The starting design was an antibody Fv modelled against the cysteine desulfuration protein SufE from Bacteroidota, with loops from both chains gathered around one helix of the target.

Target: MNNIELKAKQIEDEFAIFDDWMDRYNILIDKARNLEPLDPKYKTPQYLINGCQSQLWLYCENKDGRLFCKADGDAIITKGMAAIVLELVNGEPLQDIINYNFEVFDIIGLHSHLSPTRSNGLRSLIKQVKLYAEAYLLKNINDDKQR

Starting design: VH: DVQLQESGPSLVKPSQTLSLTCSVTGDPTNSLMRSWIRKFPGNRLEYMGYVFLDESTYYNPSLKSRISITRDTSKNQYYLDLNSVTTEDTATYYCANGIAYYWGQGTLVTVSA VL: DIVLTQSPATLSVTPGNSVSLSCRASQSISFFLHWYQQKSHESPRLLIKYTSQRDSGIPSRFRGRGRGTRFRLSINSVETEDFGMYFCQQALTANITFGGGTKLEIK

Co-folded model of the target and the binder:
Amino acid sequence: MNNIELKAKQIEDEFAIFDDWMDRYNILIDKARNLEPLDPKYKTPQYLINGCQSQLWLYCENKDGRLFCKADGDAIITKGMAAIVLELVNGEPLQDIINYNFEVFDIIGLHSHLSPTRSNGLRSLIKQVKLYAEAYLLKNINDDKQR
Amino acid sequence: DVQLQESGPSLVKPSQTLSLTCSVTGDPTNSLMRSWIRKFPGNRLEYMGYVFLDESTYYNPSLKSRISITRDTSKNQYYLDLNSVTTEDTATYYCANGIAYYWGQGTLVTVSA
Amino acid sequence: DIVLTQSPATLSVTPGNSVSLSCRASQSISFFLHWYQQKSHESPRLLIKYTSQRDSGIPSRFRGRGRGTRFRLSINSVETEDFGMYFCQQALTANITFGGGTKLEIK
Repeated sequence: MNNIELKAKQIEDEFAIFDDWMDRYNILIDKARNLEPLDPKYKTPQYLINGCQSQLWLYCENKDGRLFCKADGDAIITKGMAAIVLELVNGEPLQDIINYNFEVFDIIGLHSHLSPTRSNGLRSLIKQVKLYAEAYLLKNINDDKQR
Repeated sequence: DVQLQESGPSLVKPSQTLSLTCSVTGDPTNSLMRSWIRKFPGNRLEYMGYVFLDESTYYNPSLKSRISITRDTSKNQYYLDLNSVTTEDTATYYCANGIAYYWGQGTLVTVSA
Repeated sequence: DIVLTQSPATLSVTPGNSVSLSCRASQSISFFLHWYQQKSHESPRLLIKYTSQRDSGIPSRFRGRGRGTRFRLSINSVETEDFGMYFCQQALTANITFGGGTKLEIK
């Protein structure tokens, strides 16, 4: 079990404390409010997530083969979903992120309680995080060979 | 939905530069990596290289002295220039998104006198 | 370069039967192997990424497995729309390479 899977289990347990979906939505809202602000210089079309109706920006950087992402958005539930994704992937090895399927969102039942638009936004966010991880992994290998 | 469309000449003379444009719709502004791939007669595929969001590039070593891949985010386009072509560069050229997950229609380029 | 060797070069099958296509790498590529299908007069289509992850909209009859240097694509109960070329691709390094392909044709 890698560290992403351990974090996912902690998120499952956090959601499992509550039976009521209003309380579970409050977990999302709290995560959104605790999300570290994204530097306004990244709130541009270049960093906007494609396929999300609400505005959601994502910026990721690579440090020593590990991904570090920040996000911001104009809708509280969308920001909450982004906060969960970031908790899972930040500080983790690029390969582990690429290989992780984000099944935690199915296990906590979030897809069954999201509108189709929000579910598509979550899938687009996950796809973009993986694209960052893939690109940095390939770029790191290329940079090493140039040395 | 992302769609990629190649455009450019279908016939190029030896020693000239082959120049192709890829036009992207549906996801024009946030793709991190844009690539070119070609398919030779006989079904051999060759990855030519990519341009990353920060405009850094990787080129296949077999093409390194002849290839340039560039992008223009404002036009949602990216480009292939292949210098000093020979008949061995005859191929179907594809633009692709990411590492090569999603491919354009492809355009056949014939290099002939 | 990492050389990918696909076998067989041609595979003839009656619709309804199952097949397995092989891709071997000249050195370990861990799980960084992707499968593409190309039908006549069409562009390649991604089937499987990272050894076993079906792309969106790919039927469950397509399954990938493997690790390291040995990879397989299985097609259970082949349908008439499945005939065409199948390519494997490694993307462990920036020097991305493809296999020579397997032609799946009607028996």

All structures and binding changes described here came from computation, and none was checked by experiment. Numbering runs sequentially along each chain, not by an antibody scheme. H: and L: mark the heavy and light chains, and unprefixed residues belong to SufE.

H:Leu32, H:Met33 and H:Phe52 surrounded Ala135, reaching Tyr132, Leu138 and Tyr136 respectively. H:Asp54 formed a salt bridge with Lys139, H:Tyr58 lay against Asn142, and H:Tyr101 and L:Tyr50 hydrogen-bonded to Glu134. L:Phe31 and L:Phe32 extended the interface to Asn99, Gln95 and Leu137. This served as the initial working design.

The first variant, L:Ala94Leu, ranked worse. The alanine in CDR-L3 had rested against Leu138 and Asn142, and the leucine version could not be placed reliably. The loop, as it stood, may have accommodated the larger side chain poorly.

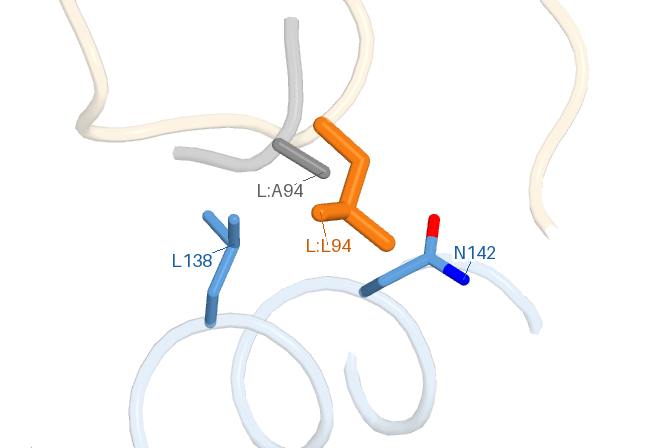
L:Ala94Leu beside Leu138 and Asn142, with the old side chain gray, the new one orange and target residues blue. Each close-up shows one of several predicted models, with close polar atoms joined by dashes; the text goes by what most predictions agree on, which may be fewer bonds.

Combining H:Thr29Leu, H:Phe52Asp and L:Ile96Leu gave a poorer predicted binder. H:Thr29 and L:Ile96 had only grazed SufE, whereas H:Phe52 had covered Ala135, Tyr136 and Lys139. No dependable pose emerged. Trading that ring for a carboxylate was a plausible cause, though it was not tested alone.

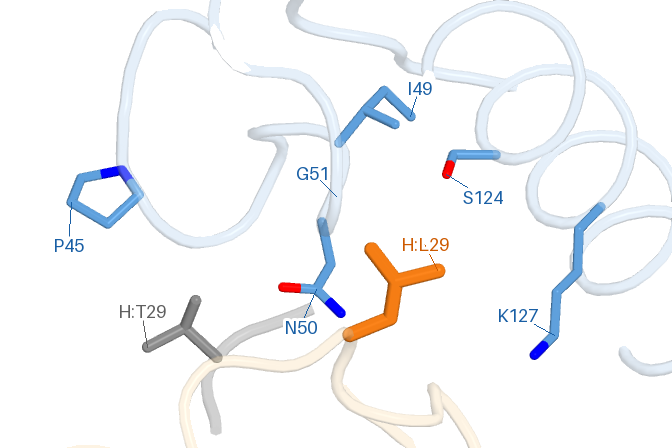
H:Thr29Leu overlaid on the earlier pose, near Pro45, Ile49, Asn50 and Lys127.

H:Tyr101Phe with L:Ala94Met also ranked worse. The first replacement removed the hydroxyl that had bonded to Glu134, and the second added bulk beside Leu138 and Asn142. The resulting pose was uncertain, and either could have been responsible.

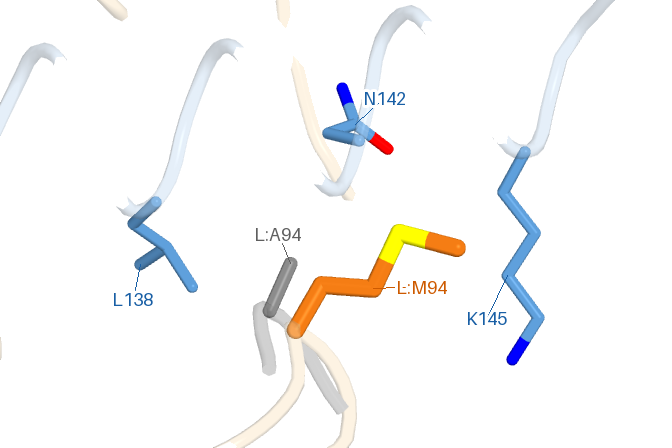
L:Ala94Met with Leu138, Asn142 and Lys145.

H:Ile99Leu, in CDR-H3, was a poorer predicted binder. The isoleucine had made only glancing contact with Glu134, yet its isomer left the complex without a convincing pose. The contacts offered no explanation, although losing the β-branch might have altered the loop.

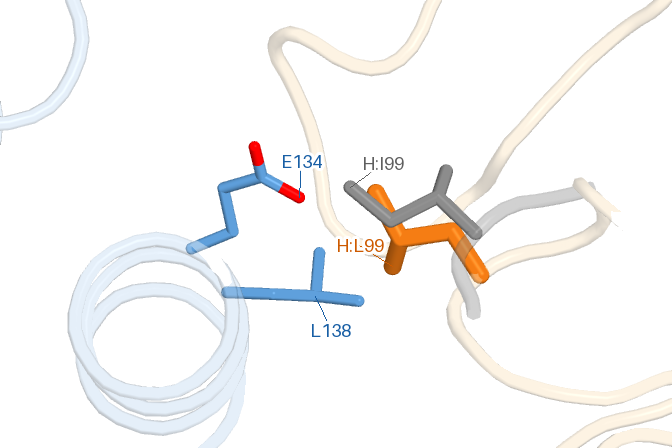
H:Ile99Leu near Glu134 and Leu138.

A variant carrying H:Gly26Gln, H:Asp27Thr and H:Tyr50Asp ranked worse. The two CDR-H1 residues had brushed Asn50, while H:Tyr50 had sat loosely by Leu138, Lys139 and Asn142. Its placement was unreliable. An acid next to a leucine could have been costly, as could the loss of glycine's backbone freedom.

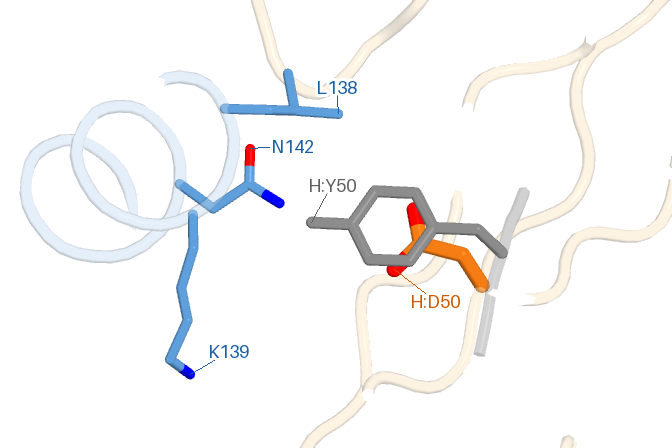
H:Tyr50Asp among Leu138, Lys139 and Asn142.

L:Ala91Ser ranked better and became the working design. The alanine had just reached Leu138, and the serine made no lasting contact, so the benefit was probably indirect. L:Ile96 settled against Leu138, H:Leu32 reached Tyr136, and L:Gln53 bonded to the Ile98 backbone, while L:Tyr50 lost its hydrogen bond to Glu134.

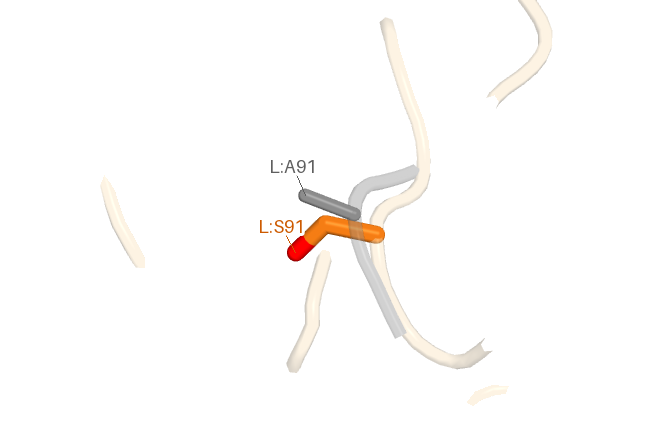
L:Ala91Ser, with no target residue close enough to draw.

Together, H:Asn30Asp, H:Tyr58Arg and L:Ile96Val made a far poorer predicted binder. H:Asn30 had skimmed Gln128, H:Tyr58 had leaned on Asn142, and L:Ile96 had met Leu138. No trustworthy pose remained. Valine may have fallen short of Leu138, and arginine brought positive charge toward Lys145, but their effects could not be separated.

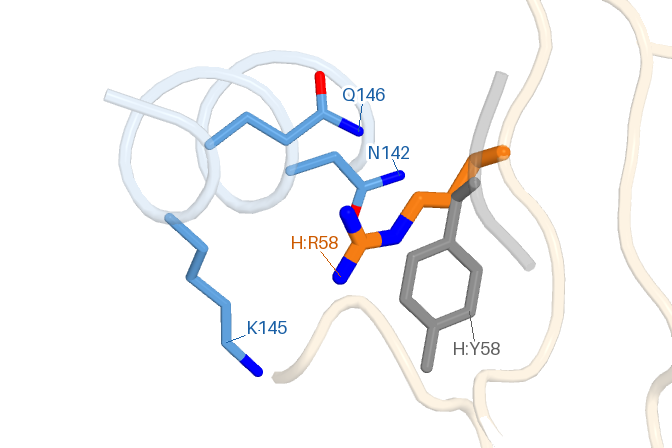
H:Tyr58Arg near Asn142, Lys145 and Gln146.

H:Leu32Val, H:Tyr50Gln and H:Phe52Trp in combination ranked far worse. H:Leu32 and H:Phe52 had enclosed Ala135 and Tyr136, and H:Tyr50 had by then been hydrogen-bonding to Asn142. Reshaping all three at once may have spoiled a close fit to the helix, since the variant could not be positioned with confidence.

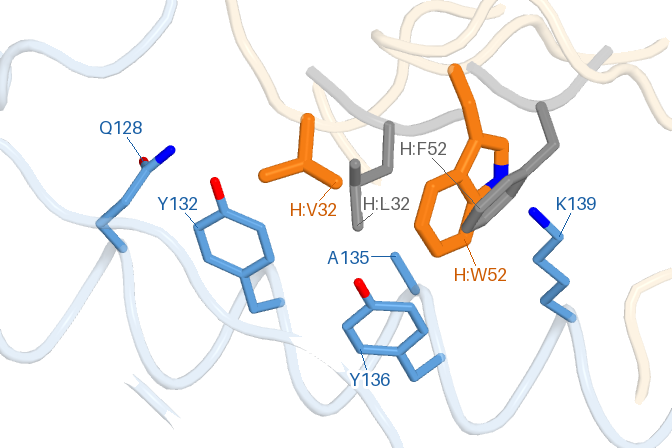
H:Phe52Trp and H:Leu32Val around Tyr132, Ala135, Tyr136 and Lys139.

H:Ile99Val with L:Thr93Asp was a better predicted binder, and both were carried forward. Valine kept the β-branch and pressed against Leu138, which isoleucine had only brushed, although L:Ile96 lost its hold there. The threonine had hovered near Leu138, Ile141 and Lys145, whereas aspartate formed a salt bridge with Lys145. Either the packing or the charge pair could have supplied the gain.

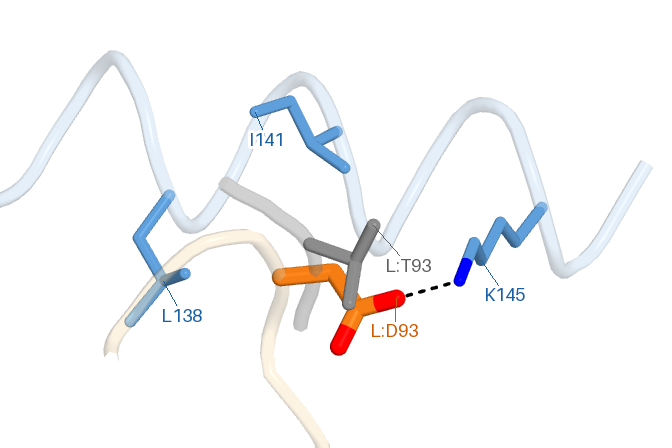
L:Thr93Asp with Leu138, Ile141 and Lys145.

H:Asp54Glu ranked about the same and was not kept. Aspartate's salt bridge with Lys139 gave way to a faint contact from the longer glutamate, and H:Tyr101 came off Leu131. This suggested that the bridge contributed little, perhaps because water competes well for exposed charges.

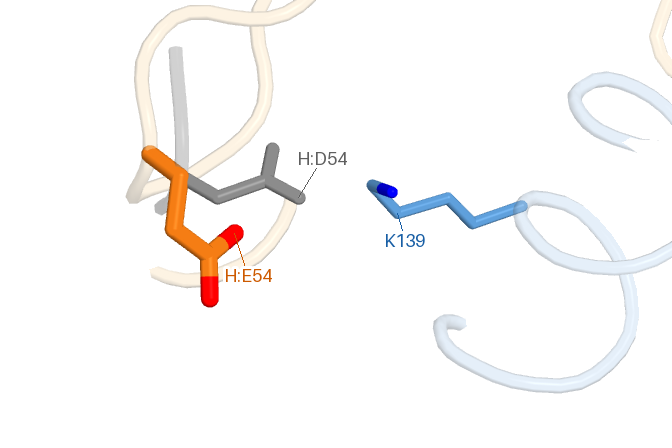
H:Asp54Glu beside Lys139.

The pair H:Pro28Ser and H:Leu32Pro ranked better and joined the working design. Serine gave up the proline's contact with Asn50, which H:Asp27 took over. H:Pro32 stayed against Tyr132 and Ala135 but no longer reached Tyr136, and L:Gln53 lost its bond to Ile98. These contacts did not account for the gain. Relocating the proline may have favored a more suitable CDR-H1 shape.

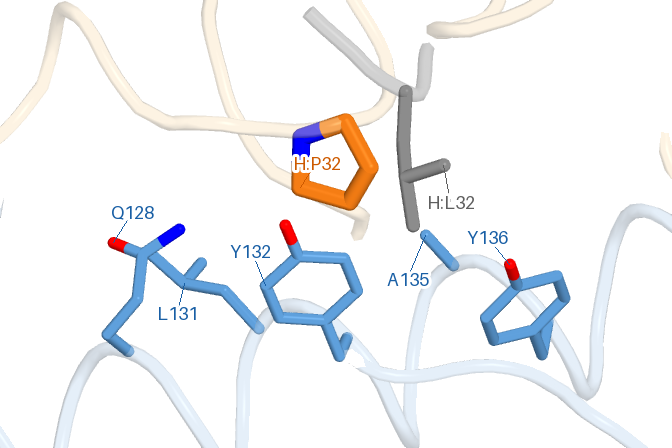
H:Leu32Pro near Leu131, Tyr132, Ala135 and Tyr136.

L:Lys49Leu with L:Leu92Phe produced a far poorer predicted binder. The framework lysine had been just within reach of Glu134, and leucine offered neither contact nor complementary charge. L:Leu92 had grazed Leu138 and Ile141, while phenylalanine grazed only Ile141. The bond from H:Tyr50 to Asn142 and the packing of L:Ala94 against Leu138 also disappeared, suggesting a wider disturbance.

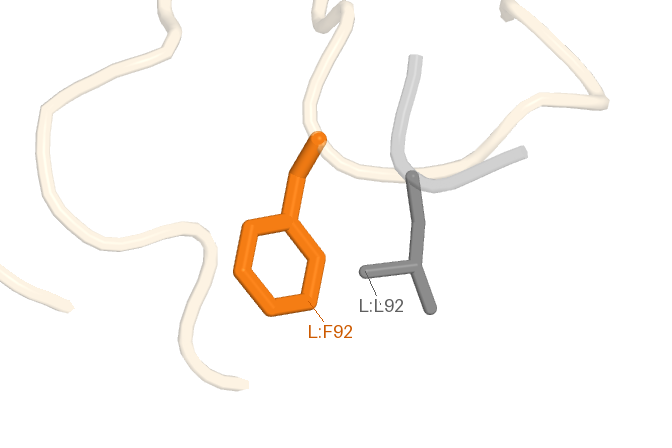
L:Leu92Phe, with no target residue in drawing range.

L:Leu92His with L:Ala94Leu ranked worse. Histidine retained only the light touch on Ile141. Where alanine had met Leu138 and Asn142, L:Leu94 lay against Ile141, Asn142 and Lys145. Both positions had thus left Leu138, which may have outweighed the new contacts.

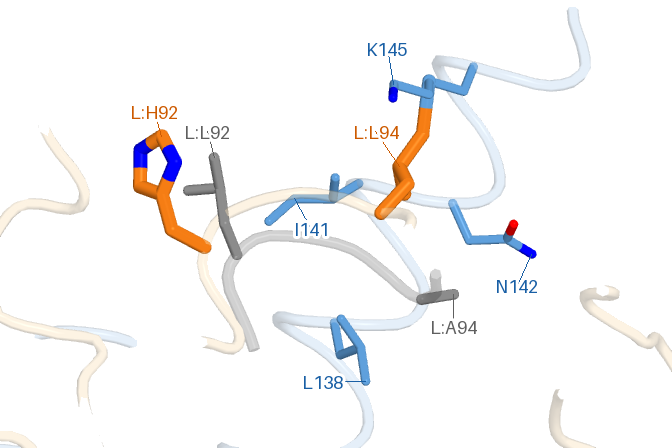
L:Ala94Leu and L:Leu92His with Leu138, Ile141, Asn142 and Lys145.

H:Gly26Thr with H:Thr57Glu left the ranking essentially unchanged, and neither was retained. The glycine's backbone bond to Asn50 was lost, as was packing by H:Asp27 on Asn50 and L:Phe31 on Gln95. H:Thr57 had skirted Asn142 and Gln146, and glutamate skirted only Gln146. These peripheral contacts appeared to count for little.

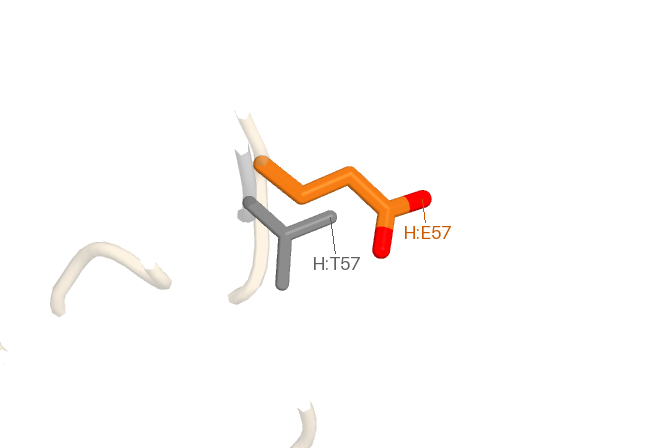
H:Thr57Glu, with no target residue near enough to show.

H:Tyr50Met plus H:Tyr58Asp ranked far worse. Methionine exchanged the tyrosine's hydrogen bond to Asn142 for packing against Leu138, while aspartate exchanged ring packing on Asn142 for a hydrogen bond. H:Asn30 and H:Ser56 also gained bonds, to Gln128 and Lys139. Apparently these did not compensate for removing both aromatic rings.

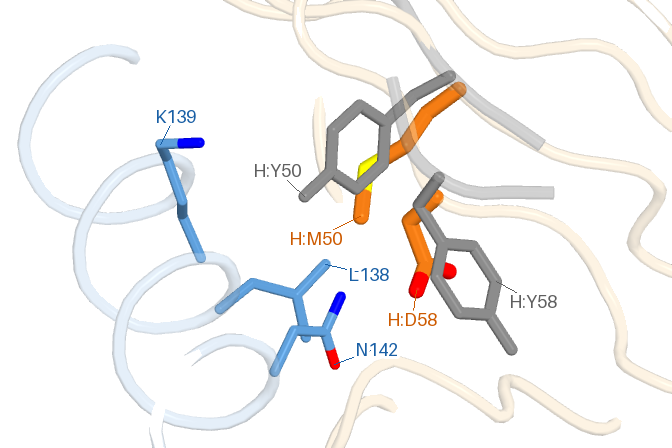
H:Tyr50Met and H:Tyr58Asp near Leu138, Lys139 and Asn142.

L:Ala94Leu alone, now on the updated working design, was a poorer predicted binder. Leucine kept alanine's contacts with Leu138 and Asn142 and added a backbone bond to Asn142, but H:Tyr50 lost its own bond to that residue. Fitting the leucine into this loop seemed to come at a neighbor's expense.

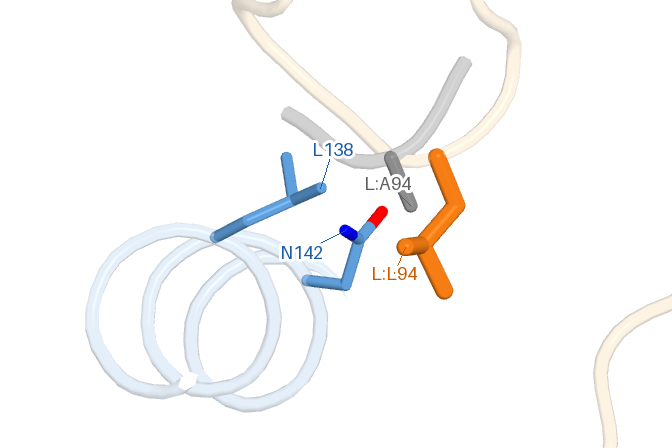
L:Ala94Leu against Leu138 and Asn142.

The combination of L:Leu92His, L:Ala94Leu and L:Asn95Pro ranked better, and all three were kept. Histidine again only brushed Ile141. L:Leu94 preserved the packing on Leu138 and Asn142 and made a backbone bond to Lys145, while the H:Thr57 backbone bonded to Asn142. Neither asparagine nor proline at L:95 made steady contact with SufE. Yet the other two replacements had ranked worse without the proline on the same background, so it made the difference here, probably by restraining CDR-L3 in a shape that accommodated leucine.

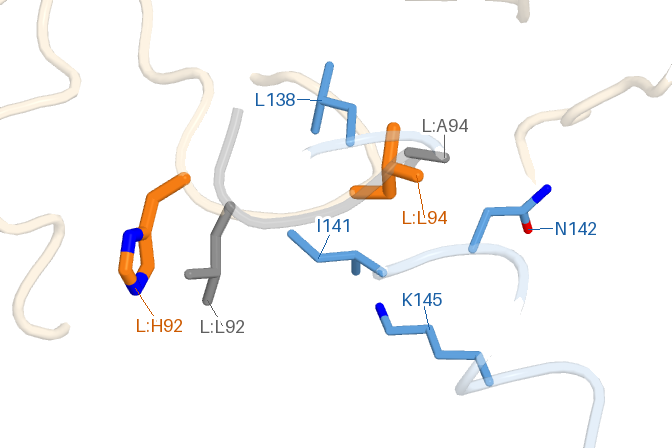
L:Ala94Leu and L:Leu92His near Leu138, Ile141, Asn142 and Lys145.

That variant was the best overall, ranking far better than the start with a confidently predicted interface. It carried H:Pro28Ser, H:Leu32Pro, H:Ile99Val, L:Ala91Ser, L:Leu92His, L:Thr93Asp, L:Ala94Leu and L:Asn95Pro.

Final design: VH: DVQLQESGPSLVKPSQTLSLTCSVTGDSTNSPMRSWIRKFPGNRLEYMGYVFLDESTYYNPSLKSRISITRDTSKNQYYLDLNSVTTEDTATYYCANGVAYYWGQGTLVTVSA VL: DIVLTQSPATLSVTPGNSVSLSCRASQSISFFLHWYQQKSHESPRLLIKYTSQRDSGIPSRFRGRGRGTRFRLSINSVETEDFGMYFCQQSHDLPITFGGGTKLEIK

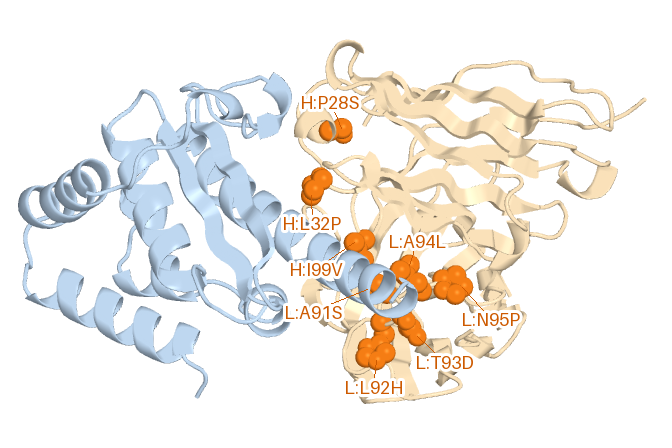
The final complex, with SufE pale blue, the Fv pale orange and side chains that differ from the start as orange spheres.

The predictions favored close nonpolar coverage of the SufE helix. H:Pro32, H:Met33 and H:Phe52 enclosed Ala135, while H:Met33, the small β-branched H:Val99, L:Leu94 and L:Ile96 shared Leu138. Polar partners lined that core: tyrosines at H:50 and H:58 for Asn142, L:Tyr50 bonding once more to Glu134, and aspartate at L:93 for Lys145. An acid at H:54 faced Lys139, where either length served.

Residues that seemed to shape the loops mattered too, notably serine at L:91 and proline at L:95. The predictions argued against leucine at H:99 and against enlarging L:94 without the neighboring proline. They also disfavored replacing H:Tyr50, H:Phe52, H:Tyr58 or L:Lys49, although those positions were only ever changed alongside others.